# Editing an antibody against a Fusobacterium DUF721 protein

The target is a DUF721 domain-containing protein from Fusobacterium. The binding site spans one face of a helix, a neighbouring strand and nearby loop residues.

Target sequence: MKIQVHKLFDIVQEEFQKSAPMQEIFLKSHWENIVGKYSKYSEILWFREGKLCIKVYNSMALQHMYMNKNKILVKIQEYAKKKAIIIEDVKYLLEGKYE

The binder is an antibody Fv, made of heavy-chain and light-chain variable domains.

Starting design: VH: QVQLVQSGAEVKKPGASVKVSCKASGYTFTDAFIHWVRQAPGQGLEWVGWILPENGTTFYAQKFRGRVTMTRDTSISTAYMELSRLRSDDTAVYYCARLSNLDGALVLDYWGRGTLVTVSS VL: QAVLTQPPSVSGAPGQRVTISCTGSSSNMGDDTYVHWYQQLPGTAPKLLIYGDNKRASGVPDRFSGSKSGTSASLAITGLQAEDEADYYCQSSDILNDPEVFGGGTQLTVL

Predicted starting complex, target first:
């Protein structure tokens, strides 16, 4: 074996952390730190191929988050950088309307 | 400079439909919500709903659900509000207004001049 | 629909101070809300006057001021002028509450 066992373990851990499911979990776990009070009215729906989809539960929260989307993107990218996660696009979806 | 130019006055009979337009300029049309607000003669402001031009998402006041449809054409930076099954109490000036973020507060900072819709027999 | 209460009318003489109240409830005017004020001159569209409780919109003279305390907000106009004769609307906004809420409006007459 040309790679020592502890170096192989480090390589495997690093590749696991770069996986799309692990990148999504990392962003979800920091969601409150990223968006603050909006975390009660939103969630990360999925993250794939650099595209982040955010589901927003409330009409007013959607307006606030969308109108601040550039600041929110900067905060998301600050956290993404810690794990070498590349964010190319962010989408906001309104979950729905109440009856 | 931001401008919202609305279509001209309309006279309609009860039961008809009306479609009001709102052409935006001076900003990126897909960056901001467009709200529709009406005002009956001698009355206060009544919120009708909003549209997000980027994707066409709408949200309507409960009073108007089932009668109002808001659309847009991003190629000409124009929002539309259509109100169907008109009644005499739908007589009002219909405004479009742009939602803006001023220091974290979301406000309607630019308004169209309004479109008078008169519904009479 | 309009659940914010404003007096239907107020009046004042040129040079005087007037206030316009806007009263809500904890559900539509609590600690996490902003109150905005719009001026509507006769025959014109509403114009943003005060936002975020107490900040003046661009071009608004400093004789206009806003405040908010508890479930009540106030617009004050000092040095009253004839051109201030208009209708004034408060609005609350809050990420918790839906939909948009306007006050019923206040007609200011300058005597």
């Amino acid at each position: 074996m040309k790679i020592q066992v502890h170096k192989l373990f480090d390589i495997v851990q690093e590749e696991f952390q770069k996986s799309a499911p692990m990148q999504e979990i990392f962003l979800k776990s920091h969601w409150e730190n990223i968006v603050g009070k909006y975390s009660k009215y939103s969630e990360i729906l999925w993250f794939r191929e650099g595209k982040l989809c955010i589901k927003v539960y409330n009409s007013m929260a959607l307006q606030h988050m969308y109108m601040n989307k550039n600041k929110i993107l900067v905060k998301i990218q600050e956290y993404a950088k810690k794990k070498a996660i590349i964010i190319e696009d962010v989408k906001y979806l309104l979950e729905g309307k109440y009856e | 400079q931001v401008q919202l130019v609305q279509s001209g006055a309309e006279v309609k009979k009860p039961g008809a439909s009306v479609k009001v337009s709102c052409k935006a300029s001076g900003y990126t049309f897909t960056d901001a919500f467009i709200h529709w607000v009406r005002q009956a003669p001698g009355q206060g402001l009544e919120w009708v709903g909003w549209i997000l031009p980027e994707n066409g998402t709408t949200f309507y006041a409960q009073k108007f659900r089932g009668r109002v449809t808001m659309t847009r054409d991003t190629s000409i930076s124009t929002a539309y509000m259509e109100l169907s099954r008109l009644r005499s109490d739908d007589t009002a000036v219909y405004y479009c207004a742009r939602l803006s973020n001023l220091d974290g507060a979301l406000v309607l900072d630019y308004w169209g001049r309004g479109t008078l819709v008169t519904v009479s027999s | 629909q309009a659940v914010l209460t404003q007096p239907p009318s107020v009046s004042g003489a040129p040079g005087q101070r007037v206030t316009i109240s806007c009263t809500g409830s904890s559900s539509n005017m609590g600690d996490d809300t902003y109150v905005h004020w719009y001026q509507q001159l006769p025959g014109t569209a509403p114009k943003l006057l005060i936002y975020g409780d107490n900040k003046r919109a661009s071009g608004v003279p400093d004789r206009f001021s806003g405040s908010k305390s508890g479930t009540s907000a106030s617009l004050a106009i000092t040095g009253l002028q004839a051109e201030d004769e208009a209708d004034y609307y408060c609005q609350s906004s809050d990420i918790l509450n839906d939909p948009e809420v306007f006050g019923g409006g206040t007609q200011l007459t300058v005597l």

Numbering runs sequentially along each chain, without an antibody numbering scheme. All structures and binding outcomes here are computed predictions, not measurements. Each variant is made from and compared with the reference, the best design so far, and its edits carry forward only if it becomes the new reference.

## 1. Light-chain Asp31Ala

Q: Light-chain Asp31, in CDR-L1, makes no lasting contact with the target. What does Asp31Ala do?

A: Predicted binding is essentially unchanged. Alanine makes no lasting contact either, so this charge probably matters little. The starting design remains the reference.

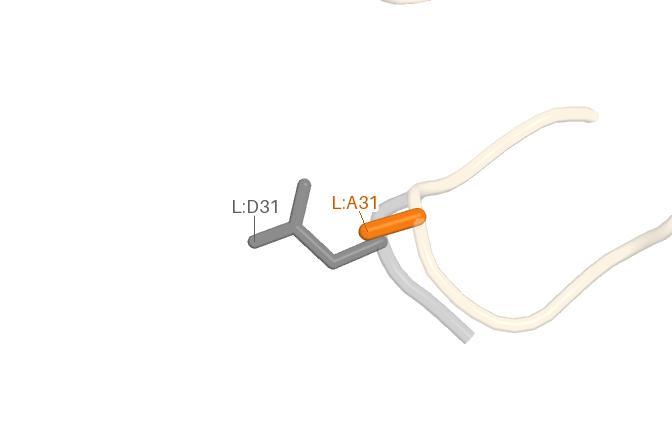
Light-chain Asp31Ala, with the old side chain gray and the new one orange; target residues, blue in close-ups, are too distant to appear. In every panel, a dashed line is a polar contact in that particular model; a bond that most other predictions lack is treated as absent in the text.

## 2. Light-chain Ile95Ser

Q: Light-chain Ile95, in CDR-L3, rests against target Tyr38, Tyr41 and His64. How does Ile95Ser fare?

A: The variant is predicted to bind more weakly. Serine only grazes target Met60, and light-chain Leu96 loses target Tyr41. The small side chain probably gives up packing with too little in return.

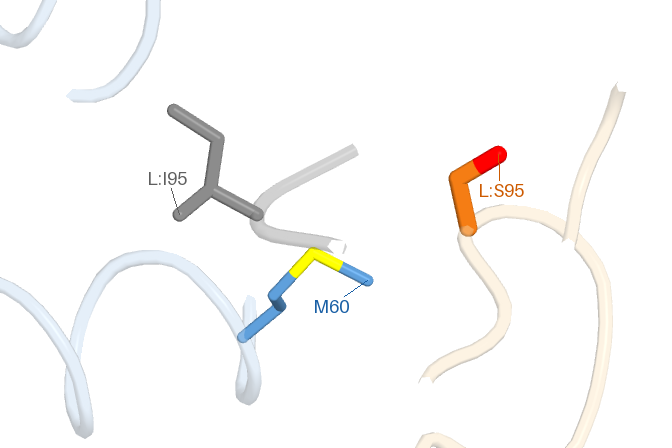
Light-chain Ile95Ser near target Met60, with the old binder overlaid on the new pose.

## 3. Heavy-chain Ser100Pro

Q: Heavy-chain Ser100, in CDR-H3, brushes target Met67. What follows from Ser100Pro?

A: Predicted binding is greatly reduced. Proline also brushes Met67, but contacts shift elsewhere: heavy-chain Thr30 loses its backbone hydrogen bond to target Tyr66, and heavy-chain Phe33 leaves target Leu62. Proline's constrained backbone may disturb how the loops sit together.

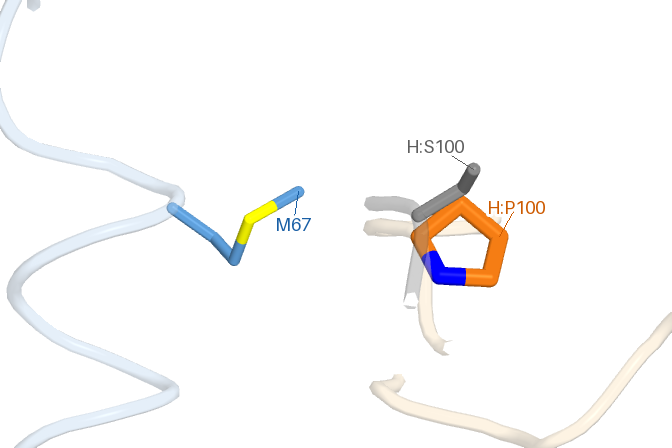
Heavy-chain Ser100Pro beside target Met67.

## 4. Light-chain Thr33Ile

Q: Light-chain Thr33, in CDR-L1, has no persistent target contact. Does Thr33Ile make a difference?

A: Predicted binding is reduced. Isoleucine just reaches target Met60, and CDR-L3 gains packing there but loses a contact with target Tyr41. Heavy-chain Asn101 also loses its hydrogen bond to the target Met67 backbone, so the losses may outweigh the gains.

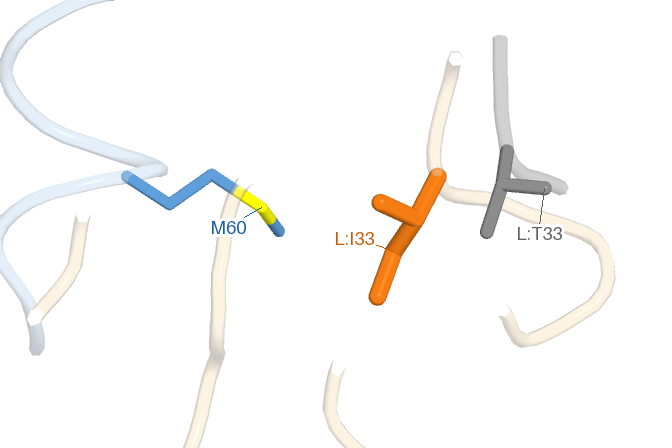
Light-chain Thr33Ile near target Met60.

## 5. Heavy-chain Ala32Ser

Q: Heavy-chain Ala32, in CDR-H1, lightly touches target Met67. What does Ala32Ser do?

A: The variant is predicted to bind more tightly and becomes the reference. Serine settles against Met67, and this closer fit may be what helps, even though heavy-chain Glu54 loses its hydrogen bond to target Tyr66.

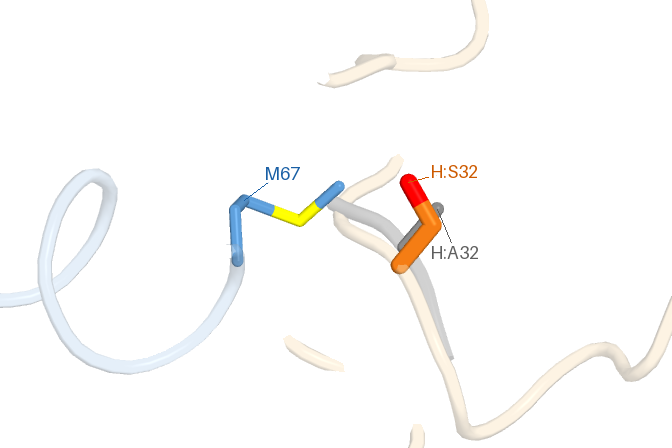
Heavy-chain Ala32Ser beside target Met67.

## 6. Heavy-chain Asn55Leu

Q: Heavy-chain Asn55, in CDR-H2, skims target Tyr92 on the strand. How does Asn55Leu fare?

A: Predicted binding is reduced. Leucine still only skims Tyr92, and the salt bridge from heavy-chain Asp31 to target Lys69 disappears. Leucine probably sacrifices a polar group without gaining useful packing.

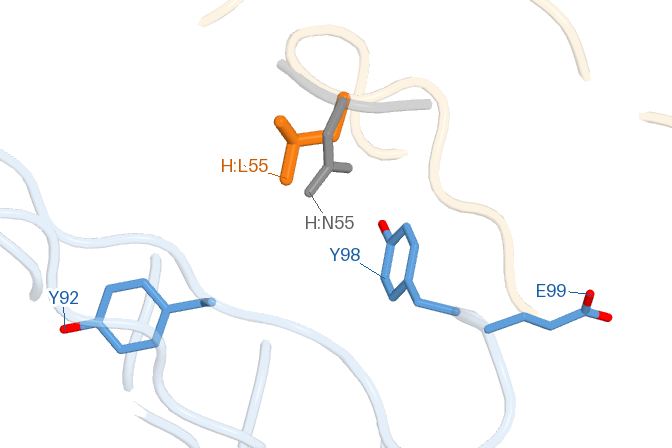
Heavy-chain Asn55Leu with target Tyr92, Tyr98 and Glu99.

## 7. Heavy-chain Thr30Tyr + light-chain Ser93Val

Q: Heavy-chain Thr30, in CDR-H1, makes a backbone hydrogen bond to target Tyr66, while light-chain Ser93, in CDR-L3, lies against target Met60. What comes of Thr30Tyr + Ser93Val?

A: Predicted binding stays about the same. Both new residues touch those partners only faintly. Gains elsewhere, including heavy-chain Trp50 against target Leu94, may compensate.

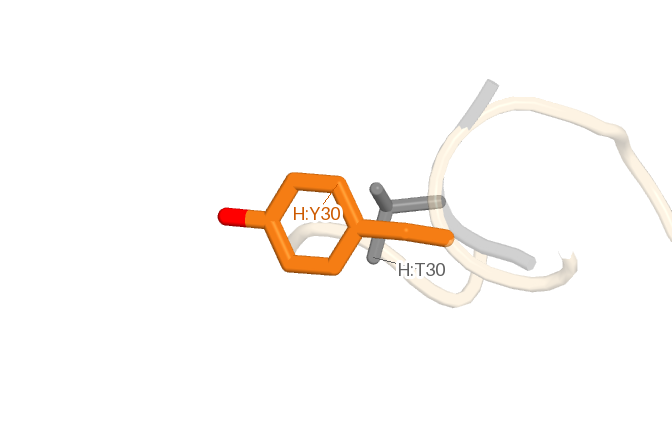
Heavy-chain Thr30Tyr, with no target residue near enough to draw.

## 8. Heavy-chain Trp50Thr

Q: Heavy-chain Trp50, in CDR-H2, covers target Ser59, Leu62 and Gln63. What is the effect of Trp50Thr?

A: The variant is predicted to bind more weakly. Threonine keeps only a glancing contact with Gln63, and is probably too small to replace the broad indole ring along the helix.

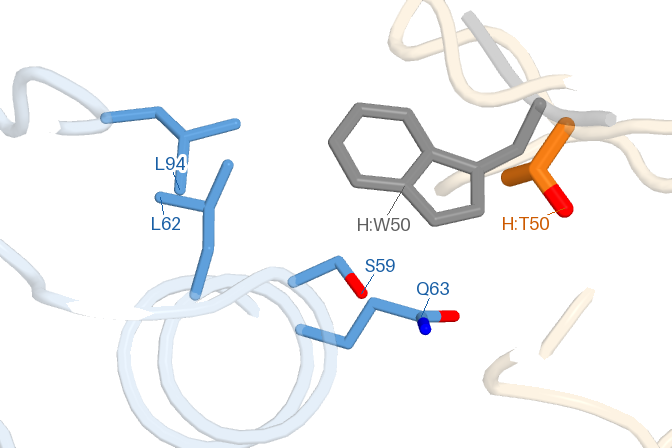
Heavy-chain Trp50Thr with target Ser59, Leu62, Gln63 and Leu94.

## 9. Heavy-chain Asp31Glu + light-chain Ile95Pro

Q: Heavy-chain Asp31, in CDR-H1, forms a salt bridge with target Lys69, and light-chain Ile95 leans on target Tyr41. What does Asp31Glu + Ile95Pro do?

A: Predicted binding is roughly unchanged. Glutamate keeps the charge but loses the bridge, and proline only grazes target Asn58, Met60 and Ala61. The old contacts may be dispensable, or offset by gains such as the restored hydrogen bond from heavy-chain Glu54 to target Tyr66.

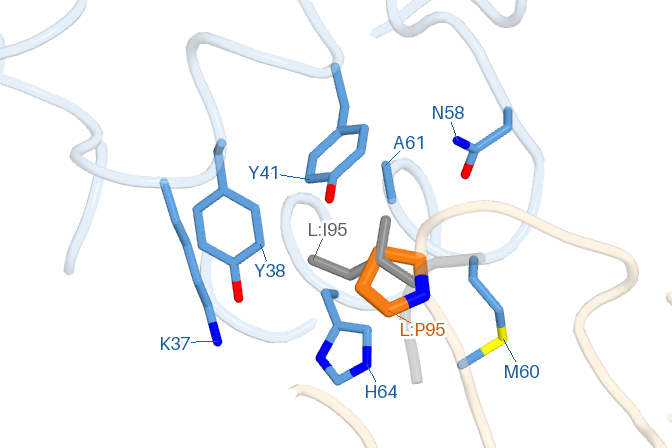
Light-chain Ile95Pro with target residues including Tyr41, Asn58, Met60 and Ala61.

## 10. Heavy-chain Phe33Leu

Q: Heavy-chain Phe33, in CDR-H1, nestles among target Leu62, Gln63, Tyr66 and Met67. How does Phe33Leu fare?

A: Predicted binding is reduced. Leucine keeps Gln63 and Tyr66 but loses Leu62 and Met67, suggesting that this patch needs the ring's breadth as well as its hydrophobicity.

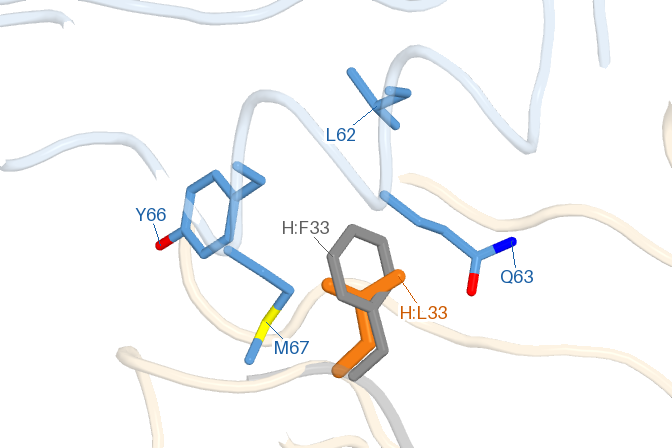
Heavy-chain Phe33Leu with target Leu62, Gln63, Tyr66 and Met67.

## 11. Heavy-chain Asn101Phe + light-chain Leu96Val

Q: Heavy-chain Asn101, in CDR-H3, rests on target Met67 and hydrogen-bonds to its backbone and to target Asn68. Light-chain Leu96, in CDR-L3, now has no stable contact. What follows from Asn101Phe + Leu96Val?

A: The variant is predicted to bind more weakly. Phenylalanine lies against Met67 and Asn68 without the hydrogen bonds, and valine stays out of contact. The lost bonds are a plausible cause, though neither edit is tested alone.

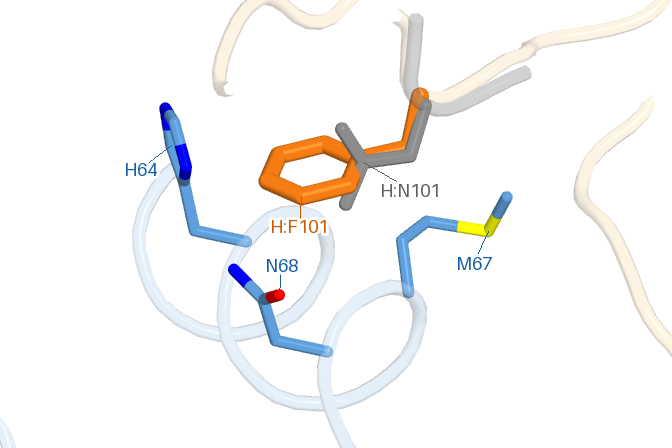
Heavy-chain Asn101Phe with target His64, Met67 and Asn68.

## 12. Light-chain Pro99Leu

Q: Light-chain Pro99, in CDR-L3, brushes target Ser59, Met60 and Gln63. What does Pro99Leu change?

A: Predicted binding is about the same. Leucine only grazes Met60. New light-chain contacts with target Lys37 and Asn58 may balance heavy-chain losses at target Tyr66 and Lys69.

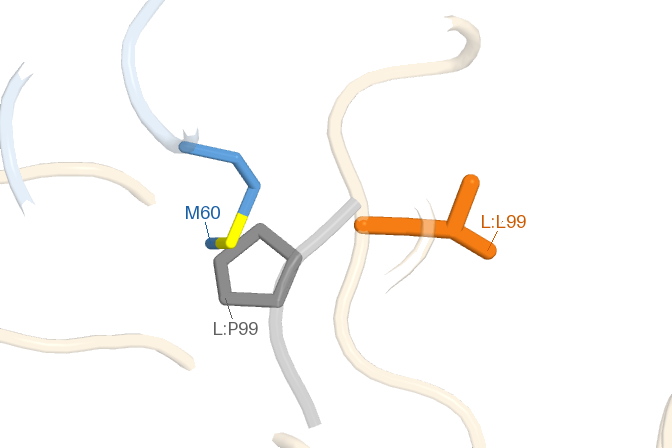
Light-chain Pro99Leu near target Met60, with the old binder overlaid on the new pose.

## 13. Heavy-chain Ser32Trp

Q: Heavy-chain Ser32 sits against target Met67. What is the effect of Ser32Trp?

A: Predicted binding is reduced. Tryptophan keeps that contact, but heavy-chain Thr30 loses its bond to target Tyr66, and heavy-chain Phe33 loses target Leu62. The bulky ring probably displaces its CDR-H1 neighbours.

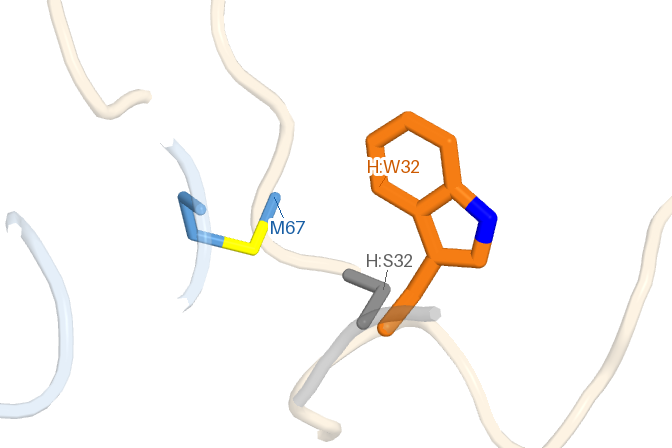
Heavy-chain Ser32Trp beside target Met67.

## 14. Heavy-chain Asn55Tyr

Q: Heavy-chain Asn55 still only skims target Tyr92. How does Asn55Tyr fare?

A: Predicted binding is improved, making this the new reference. Tyrosine packs against target Tyr66, Lys91 and Tyr92 and hydrogen-bonds to the target Val90 backbone. Its ring and hydroxyl appear to span helix and strand in a way leucine cannot.

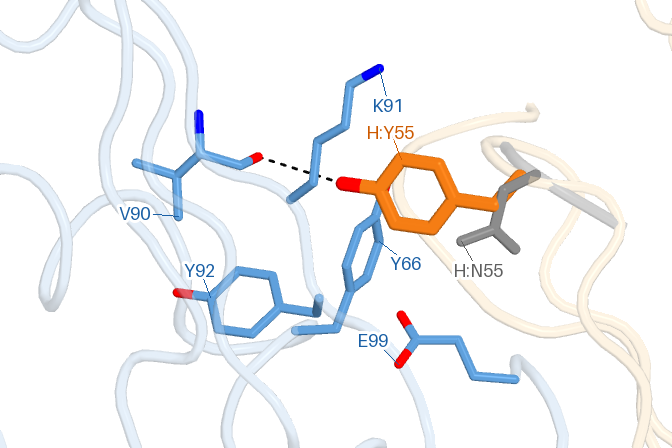
Heavy-chain Asn55Tyr with target Tyr66, Val90, Lys91, Tyr92 and Glu99.

## 15. Light-chain Ile95Glu + Pro99Asn

Q: In this reference, light-chain Ile95 rests on target Met60 and light-chain Pro99 on target Ser59. What does Ile95Glu + Pro99Asn do?

A: The variant is predicted to bind more tightly, and both edits join the reference. Glutamate keeps Met60, asparagine makes no lasting contact, and light-chain Asp98 now meets target Asn58. CDR-L3 may be seated better, but neither edit can be credited alone.

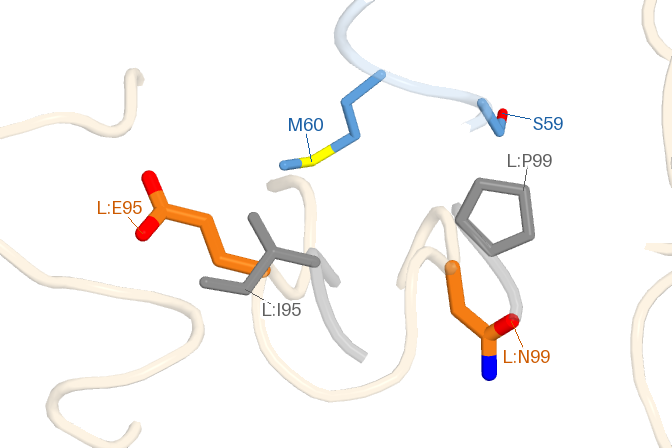
Light-chain Ile95Glu + Pro99Asn with target Ser59 and Met60.

## 16. Heavy-chain Ser32Phe + Trp50Ser

Q: Heavy-chain Ser32 contacts target Met67. Heavy-chain Trp50 covers target Ser59, Leu62, Gln63 and Leu94, and hydrogen-bonds to Ser59. What comes of Ser32Phe + Trp50Ser?

A: The variant is predicted to bind far more weakly. Phenylalanine keeps Met67, but serine retains none of the tryptophan's contacts. Both edits may contribute, since enlarging position 32 and shrinking position 50 are each unfavorable in earlier variants.

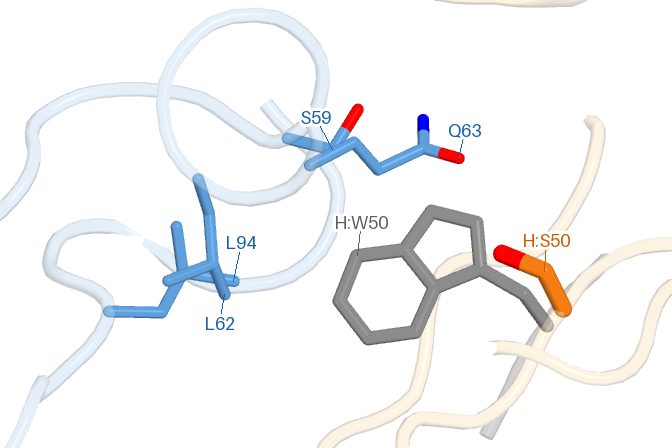
Heavy-chain Trp50Ser with target Ser59, Leu62, Gln63 and Leu94.

## 17. Heavy-chain Leu106Tyr

Q: Heavy-chain Leu106, in CDR-H3, fits against target Gln63, His64 and Met67. What does Leu106Tyr do?

A: Predicted binding is reduced. Tyrosine gains a hydrogen bond to target Asn68 but gives up Gln63, and heavy-chain Asn101 no longer packs against Met67. The larger ring probably disrupts a close fit.

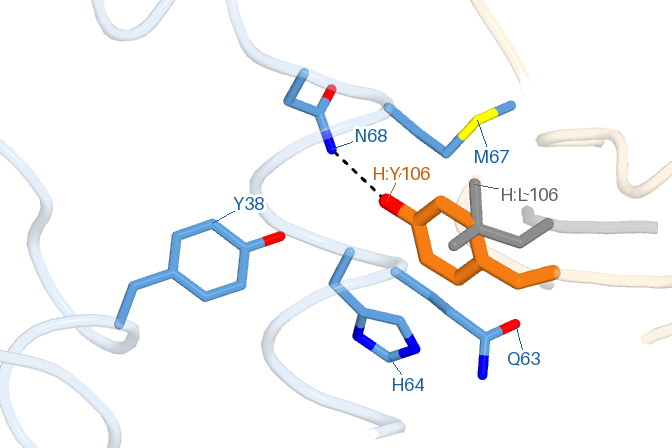
Heavy-chain Leu106Tyr with target Tyr38, Gln63, His64, Met67 and Asn68.

## 18. Heavy-chain Phe33Tyr + Leu52Tyr

Q: Heavy-chain Phe33 contacts target Leu62, Gln63, Tyr66 and Met67, and heavy-chain Leu52, in CDR-H2, also meets Tyr66. How does Phe33Tyr + Leu52Tyr fare?

A: Predicted binding is greatly reduced. The complex cannot be modelled reliably, so contacts offer no explanation. Crowding around Tyr66 is possible, but the edits' effects cannot be separated.

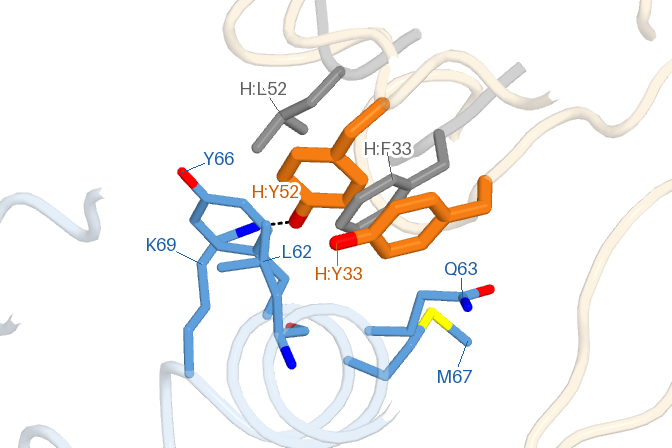
Heavy-chain Phe33Tyr + Leu52Tyr with target Leu62, Gln63, Tyr66, Met67 and Lys69.

## The final design

Variant 15 is the best overall, carrying heavy-chain Ala32Ser + Asn55Tyr and light-chain Ile95Glu + Pro99Asn. It is predicted to bind far more tightly than the starting design, with a confidently modelled interface.

Final sequence: VH: QVQLVQSGAEVKKPGASVKVSCKASGYTFTDSFIHWVRQAPGQGLEWVGWILPEYGTTFYAQKFRGRVTMTRDTSISTAYMELSRLRSDDTAVYYCARLSNLDGALVLDYWGRGTLVTVSS VL: QAVLTQPPSVSGAPGQRVTISCTGSSSNMGDDTYVHWYQQLPGTAPKLLIYGDNKRASGVPDRFSGSKSGTSASLAITGLQAEDEADYYCQSSDELNDNEVFGGGTQLTVL

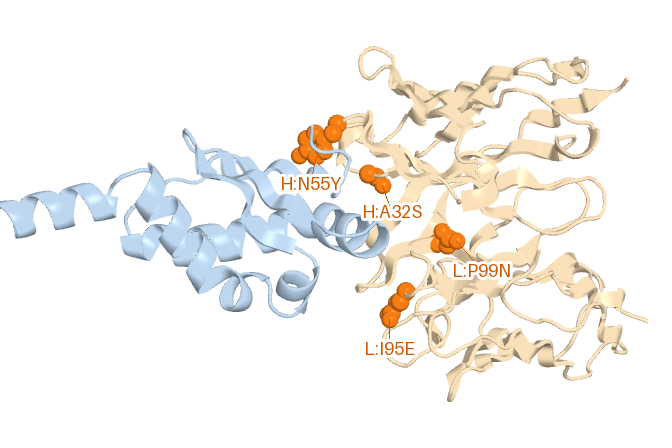
The final complex, with the target pale blue, the binder pale orange and side chains that differ from the start as orange spheres.

## What this target wants from a binder

The predictions favor broad, closely fitted packing along the target helix from Ser59 to Met67. Heavy-chain Phe33 and Trp50 supply aromatic surfaces, and heavy-chain Leu106 an aliphatic one. Beside target Met67, they favor a small serine at heavy-chain 32 and probably a hydrogen-bonding asparagine at heavy-chain 101.

Toward the strand, they favor tyrosine at heavy-chain 55, which combines packing with a hydrogen bond to the target backbone, at Val90 when introduced and at Tyr92 in the final model.

Near target Asn58 to Met60, they favor light-chain Glu95 and Asn99 as a pair. In the final model, light-chain Asp98 in the same loop hydrogen-bonds to the backbone of target Ser59 and Met60.

On the heavy chain, the predictions argue against smaller residues at 33 or 50, bulky rings at 32 or 106, leucine at 55, proline at 100, and tyrosines at 33 and 52 together. On the light chain, they disfavor isoleucine at 33 and serine at 95. A new contact appears to help most when the existing fit along the helix is largely preserved.